The binder covers a mostly helical surface of its target, a DUF4168 domain-containing protein from Flammeovirga, where nonpolar side chains lie among acidic residues and lysines. All structures and binding outcomes here are computed, and none has been measured.

Target sequence: MKKYFIILFAVLTTLTAFGQQKKNGKQKKSAFFATEFAQEFSLSKEVETKVYEIKLSQMDEAQVVFKAKKSNEITPEEAKAQLKVINKKYSKMILIESKVNQKEYYAFVKELQPKMKEVK

Starting nanobody (VHH): QVKLQQSGGGLVQPGGSLRLSCAASESISRFDTMGWYRQAPGNQRELVATIASGGVTVYADSVKGRFTISRDNAKNTVYLQMNNLEPGDTAVYYCNLERLSRSGDVLDYWGQGTQVTVSS

Predicted complex (target, then binder):
């Protein structure tokens, strides 16, 4: 039995198991963003999946900032400044992966924002 | 002051492989983004690969499928595995670590550069 065949099968089984777990709020918002983004710009499933991963990382970093603000470790002004940089960083990553026009991307993000807040 | 020490470059034939290393003088878990850039003579410095603290990666199109960025937090080292090298990969390669200050400034640190030459 070839070593690579066993490794490939285990990786596929692991991915299937993760795909059946209940999603948390960050995962739901990230999936919603990625699906809406890929539909809007006619992007492949591979790009949609990568955008999901990028968006989830963005939300994880943002959560650290929100937690620090809530505990008074940072001021509201510091939190706002940090979130702006985090958002810009991850937007650059999405633009690189998707090759979407920057102006159209930011217009999409702005229009999607109210719907994003409604995703539980 | 954070110091980044690069190693692993050199001369290689087309189709060959190299692994670049970037060892940091402090824990790389303190940085939000790690990456590799390259600059050929007469060209602007360009992104090759980046990895966010949560593990999501982004690559330039010219290196996708051939290059892999990774990190080892225990060794405080960022790697670039370069496979199937082409003459167009000839450049000085720089590692970059970035972190976000409390006030929202981006603090970035650069390695000294290492030459990669792909030539028959």
């Amino acid at each position: 039995m070839k070593k690579y065949f066993i490794i490939l099968f285990a990786v596929l089984t692991t991915l299937t198991a993760f795909g059946q777990q209940k999603k948390n709020g960050k995962q739901k918002k990230s999936a919603f963003f990625a699906t809406e983004f890929a539909q809007e710009f006619s992007l492949s499933k591979e790009v949609e999946t990568k955008v999901y991963e990028i968006k989830l990382s963005q939300m994880d970093e943002a959560q650290v900032v929100f937690k620090a603000k809530k505990s008074n470790e940072i001021t509201p002004e510091e939190a706002k400044a940090q979130l702006k940089v985090i958002n810009k960083k991850y937007s650059k990553m999405i633009l690189i992966e998707s090759k979407v026009n920057q102006k159209e991307y930011y217009a999409f993000v702005k229009e999607l924002q109210p719907k994003m807040k409604e995703v539980k | 002051q954070v110091k980044l020490q690069q190693s692993g470059g050199g001369l290689v034939q087309p189709g060959g492989s190299l692994r670049l290393s970037c060892a940091a003088s402090e824990s790389i878990s303190r940085f939000d983004t790690m990456g590799w850039y390259r600059q050929a003579p007469g060209n602007q410095r360009e992104l090759v690969a980046t990895i966010a603290s949560g593990g999501v990666t982004v690559y330039a199109d010219s290196v996708k499928g051939r290059f892999t960025i990774s990190r080892d937090n225990a060794k405080n080292t960022v790697y670039l595995q370069m496979n199937n090298l082409e003459p167009g990969d000839t450049a000085v390669y720089y590692c970059n670590l970035e972190r976000l200050s409390r006030s929202g400034d981006v603090l970035d640190y650069w390695g000294q550069g290492t030459q990669v030459t792909v030539s028959s």

Residues are numbered sequentially along each chain, without an antibody scheme. At the start, the binder's CDR2 loop lies across target residues from K50 to E61 and from Y90 to E97, CDR1 meets target K89, and CDR3 reaches the stretch from E73 to I86. Each candidate is made from, and compared with, the best sequence so far, called the working design.

Is the target predicted to be bound less tightly after T50M+G54R? Binder T50 only grazes target M93, and binder G54 has no steady contact. No, the prediction is for tighter binding, and this becomes the working design. M50 packs against target M93, while R54 lies along target L56, S57 and D60 and forms a salt bridge with D60, despite sitting near the positive target K26. Both longer side chains plausibly reach surface that was left uncovered, though neither can be credited alone.

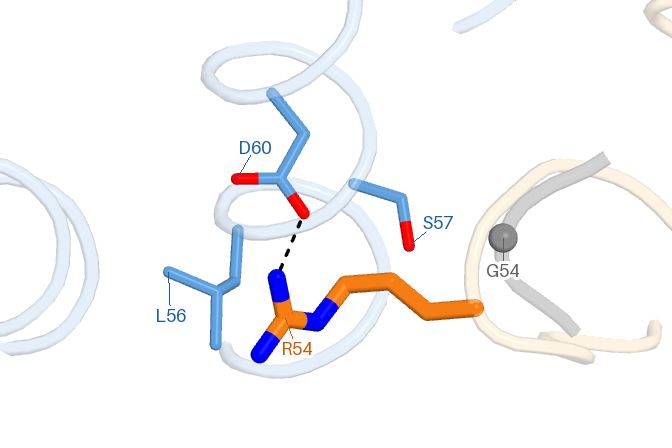
G54R is shown beside target L56, S57 and D60, with the old residue gray, the new one orange and the target's residues blue. These views use one predicted model apiece and draw its polar contacts as dashes; the description keeps to bonds found in a majority of the models.

M50Y+L100N: keep or toss, binding-wise? Binder M50 rests on target M93, and binder L100, in CDR3, nestles against target Q82, V85 and I86. Toss; predicted binding worsens greatly. Y50 still meets target M93, but N100 retains only target V85. A polar amide probably suits this largely nonpolar patch less well than leucine, and the bulky tyrosine may also disturb its CDR2 neighbors.

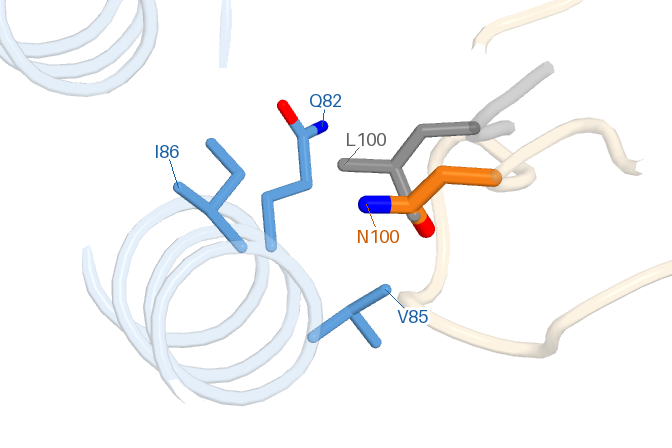
L100N is shown with target Q82, V85 and I86.

What does L100E+R102K do to the computed strength of the complex? Binder L100 covers target Q82, V85 and I86. Binder R102 lies against target I74 and E78, forms a salt bridge with E78, and hydrogen-bonds to the E73 backbone and, through its own backbone, to Q82. The pair sharply weakens the modelled complex. E100 keeps only target V85, and K102 merely brushes target A81. Preserving the positive charge appears insufficient here, perhaps because a carboxylate on the nonpolar patch unsettles the loop.

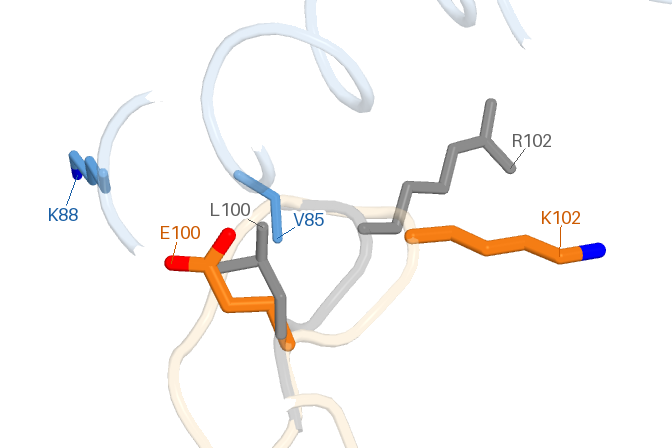
R102K and L100E are shown with target V85 and K88, the old binder laid onto the new pose.

Is the S53L variant expected to bind the target less well than the working design? Binder S53, in CDR2, touches and hydrogen-bonds to target E61, and its backbone bonds to target S57. No, it is predicted to bind about as well, and the working design stays. L53 packs against target E61 without either hydrogen bond, so added nonpolar contact may offset their loss.

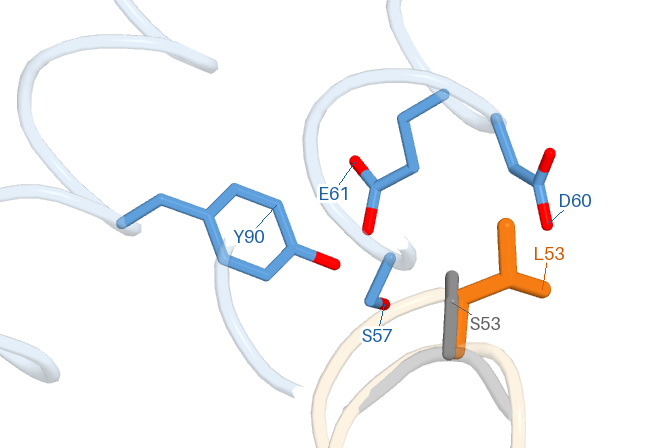
S53L is shown with target S57, D60, E61 and Y90.

What is the expected affinity change for the S103R variant? Binder S103, in CDR3, makes only glancing contact with target A81. None to speak of is expected, so serine stays. R103 just skims target E78 and A81 and forms no salt bridge, which suggests that it sits too far toward the rim to matter.

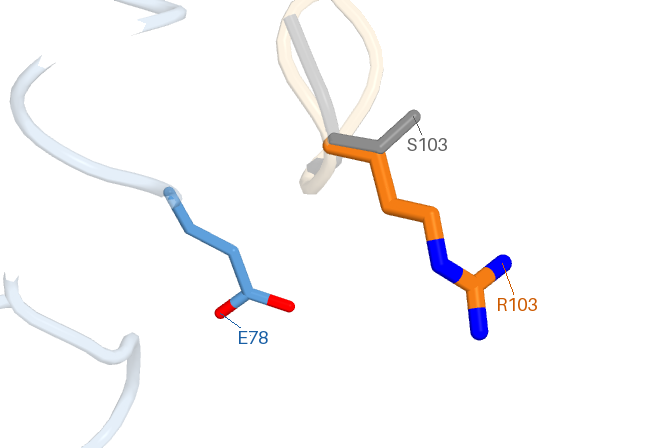
S103R is shown with target E78.

True or false: relative to the working design, G55D is predicted to favor binding to the target? Binder G55, in CDR2, has no lasting contact with it. True, by prediction, and D55 joins M50 and R54 in the working design. The aspartate has no steady partner on the target either, so the contacts do not explain the gain. An effect on loop shape is one possibility.

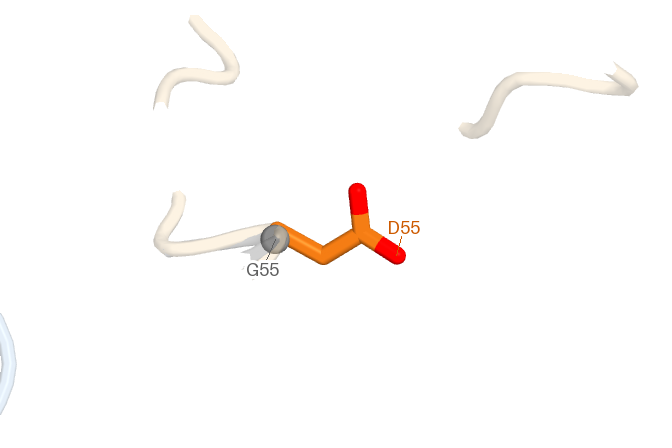
G55D is shown with no target residue close enough to be drawn.

Is the target expected to be bound less tightly after R54I+T57E? Binder R54 spans target L56, S57 and D60 and pairs with the charge of D60, while binder T57 hydrogen-bonds to target K50. Yes, far less tightly in the prediction. This candidate cannot be placed reliably on the target, so its contacts are unknown. Isoleucine cannot form the salt bridge, which may be part of the cost.

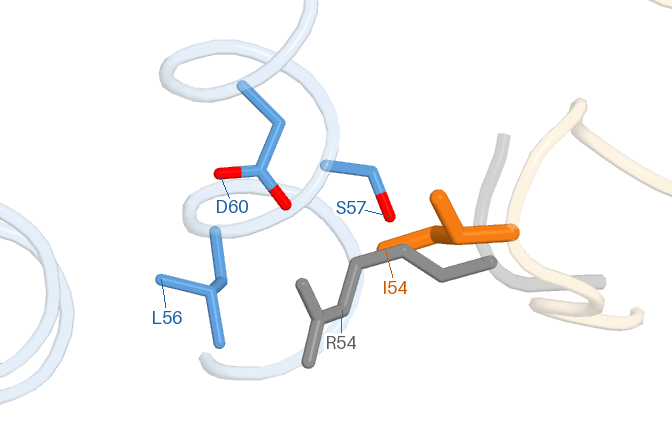
R54I is shown with target L56, S57 and D60.

R102G+G104D: keep or toss? Binder R102 engages target E73, I74, E78 and Q82, whereas binder G104 lightly touches target A81, Q82 and V85. Toss; computed binding worsens. The binder shifts, with the G102 backbone bonding to target K84 and D104 grazing target K88. Binder D32 gains a salt bridge to target K89, but that apparently fails to make up for the changes in CDR3, including the lost arginine side chain.

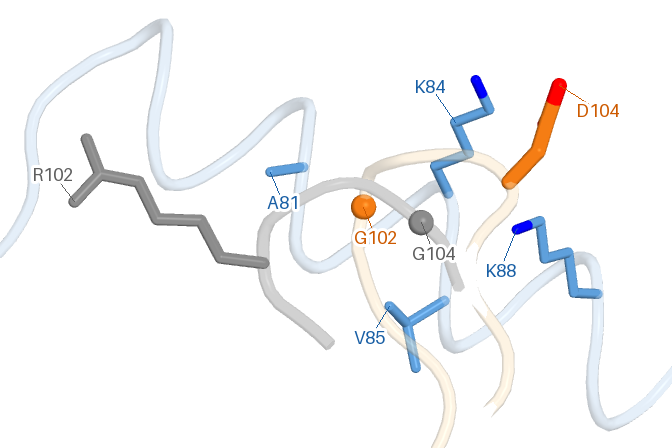
R102G and G104D are shown with target A81, K84, V85 and K88, the old binder laid onto the new pose.

What does M50L+R54S do to the modelled strength of the complex? In the working design, M50 lies against target K92 and M93, and R54 against target L56, S57 and D60. The pair is predicted to weaken the complex greatly. L50 scarcely reaches target K92, M93 and I96, and S54 trades the packing and salt bridge for a hydrogen bond to target Y90. Both side chains are shorter, so lost reach is a likely cause.

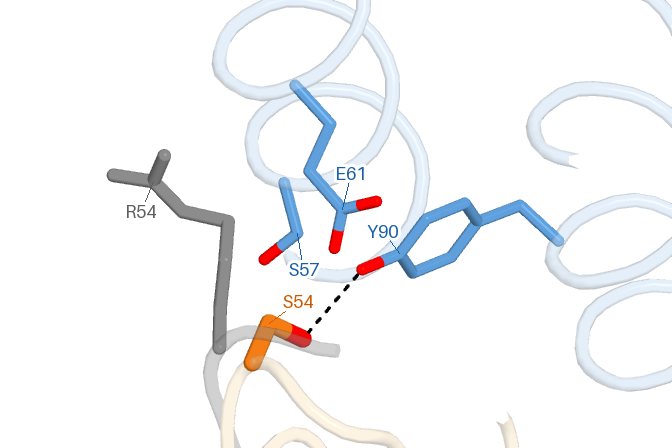
R54S is shown with target S57, E61 and Y90, the old binder laid onto the new pose.

Is the R54Y variant predicted to bind less well than the working design? Binder R54 runs past target L56 and S57 to its salt bridge with D60. Yes, it is modelled to bind less well. Y54 leans on target D60 but loses the charge pairing and the contacts with L56 and S57. This lone replacement suggests that bulk cannot substitute for arginine's charge and flexible reach.

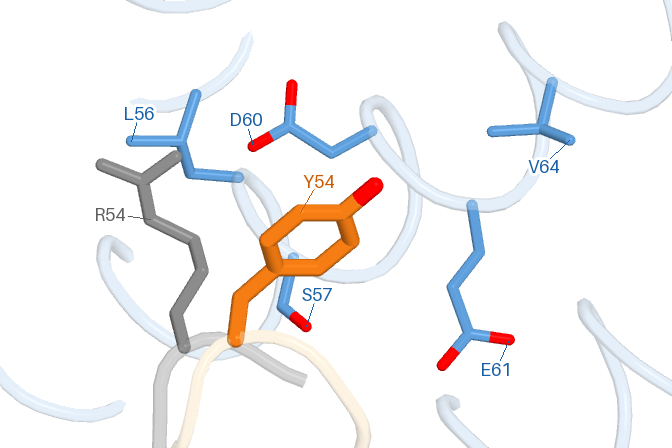
R54Y is shown with target L56, S57, D60, E61 and V64.

What is the expected affinity change for T33N+R102K? Binder T33, in CDR1, touches and hydrogen-bonds to target K89, and binder R102 holds target E73, I74, E78 and Q82. A decrease is expected. N33 stays against target K89 without the hydrogen bond. K102 keeps target I74, E78 and Q82 but loses the salt bridge and the bond to the E73 backbone. Lysine's single amine may be unable to mimic arginine's branched tip, though either replacement could be responsible.

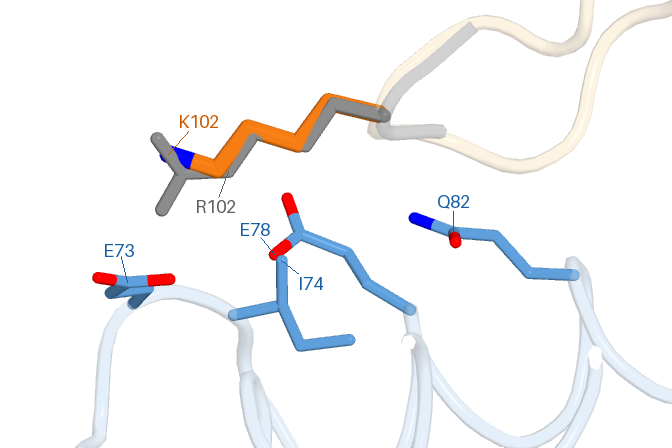
R102K is shown with target E73, I74, E78 and Q82.

True or false: M50R+S101R is expected to favor binding? Binder M50 sits on target K92 and M93, and binder S101, in CDR3, hardly touches target Q82. False; it is predicted to disfavor binding strongly. The binder adopts a different pose, in which R50 forms a salt bridge with target E61, meets Q82 and I86, and lies near the like charge of K89. R101 finds no steady partner. A positive charge may be unwelcome in the methionine's old place beside target K92.

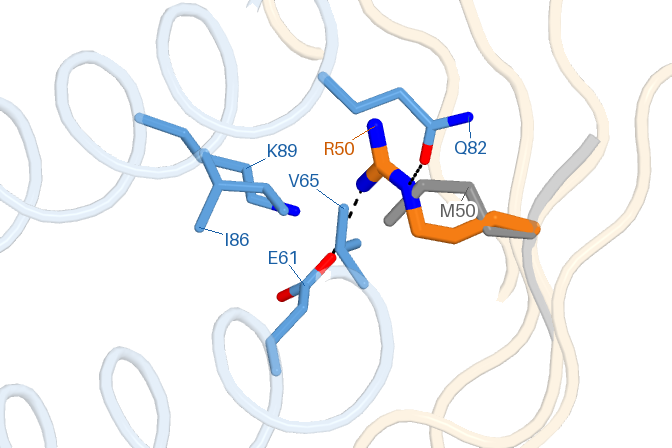
M50R is shown with target E61, V65, Q82, I86 and K89, the old binder laid onto the new pose.

Is the target predicted to be bound less tightly after V58M? Binder V58, in CDR2, fits against target M93 and I96. Yes, less tightly, as computed. M58 keeps both and adds target E97, but binder T33 loses its packing against target K89, and binder T57 loses a hydrogen bond to target K50. The longer side chain may nudge other residues out of position.

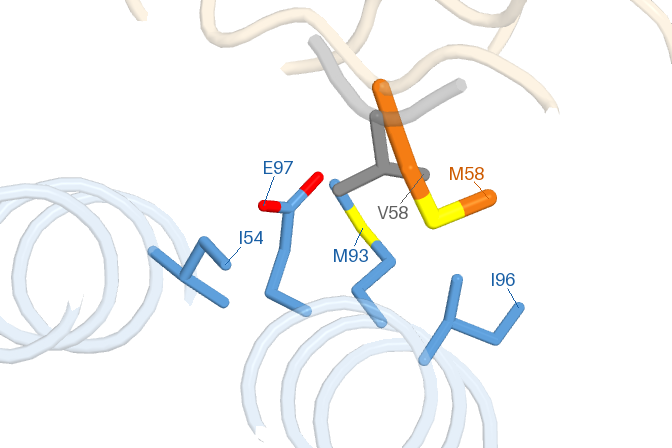
V58M is shown with target I54, M93, I96 and E97.

S53D+S103D: keep or toss, binding-wise? Binder S53 hydrogen-bonds to target S57 and E61, and binder S103 brushes target A81. Toss; predicted binding is much worse. The binder sits differently, and neither aspartate holds a steady contact. Repulsion is a plausible reason, since the working pose would put D53 near target D60 and E61, and D103 near target E78.

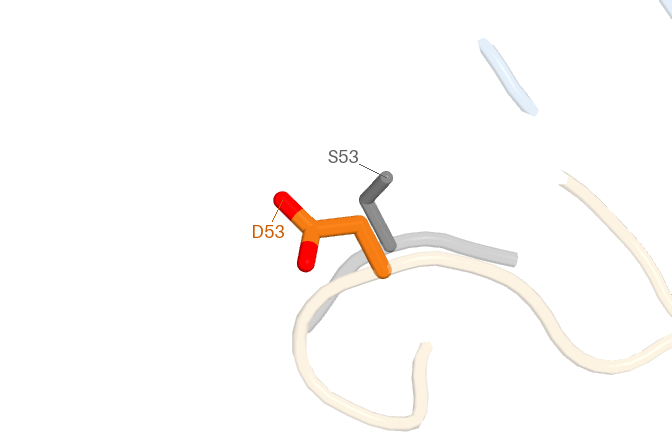
S53D is shown with the old binder laid onto the new pose and no target residue close enough to be drawn.

What does S53R do to the computed strength of the complex? Binder S53 bonds to target E61 through its side chain and to target S57 through its backbone. Nothing notable is predicted, and serine stays. R53 keeps the backbone bond and lies against target D60 and E61 without forming a salt bridge. Losses elsewhere, such as binder A52's contact with target M93, may cancel any gain.

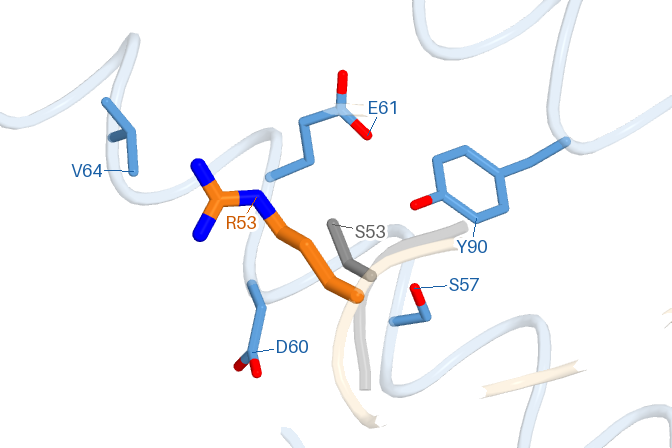
S53R is shown with target S57, D60, E61, V64 and Y90.

Is the D32N+R102S variant expected to bind less well than the working design? Binder D32, in CDR1, sits near the like charge of target E61, and binder R102 contacts target E73, I74, E78 and Q82. Yes, far less well by prediction. N32 now rests against target E61, but S102 only skims target V64, A68 and E73, and binder A52 loses target Y90 and M93. Losing the arginine's network probably outweighs any relief from repulsion.

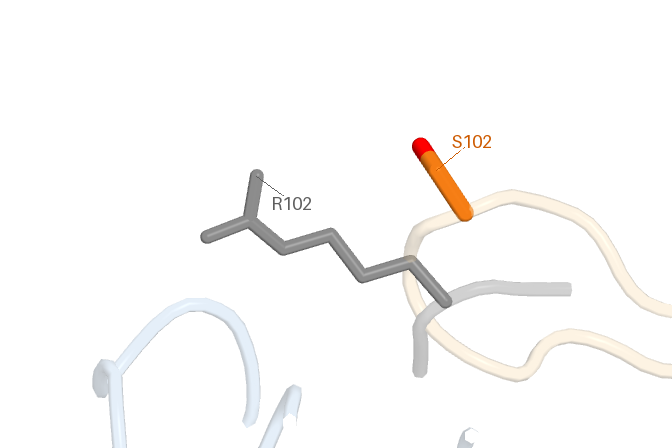
R102S is shown with the old binder laid onto the new pose and no target residue near enough to be drawn.

The best design overall carries T50M+G54R+G55D. It is predicted to bind better than the starting nanobody, and its interface is modelled with confidence.

Final sequence: QVKLQQSGGGLVQPGGSLRLSCAASESISRFDTMGWYRQAPGNQRELVAMIASRDVTVYADSVKGRFTISRDNAKNTVYLQMNNLEPGDTAVYYCNLERLSRSGDVLDYWGQGTQVTVSS

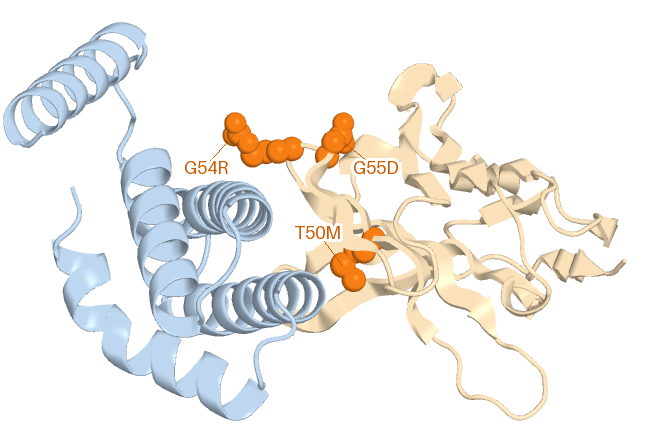
The whole final complex is shown with the target pale blue, the binder pale orange and the side chains from T50M+G54R+G55D as orange spheres.

Against this target, the predictions favor nonpolar packing flanked by arginines that reach acidic residues. In CDR2, that means methionine at binder position 50 against target K92 and M93, a compact valine at 58 against target M93 and I96, and arginine at 54 paired with target D60. Aspartate at 55 is predicted to help without a steady contact. In CDR3, the predictions favor leucine at 100 on target Q82, V85 and I86, and arginine at 102 for target E78 and the E73 backbone. Binder T33 and T57 add hydrogen bonds to target K89 and K50. Of these preferences, those at 54, 55 and 58 rest on single replacements, while the others are inferred from pairs.

Binder position 53 accepts leucine or arginine, and 103 accepts arginine, with no predicted gain. The predictions argue against replacing the arginine at 54 or 102, lengthening 58, or placing a polar side chain at 100, a positive charge at 50, or acids at 53 and 103 together.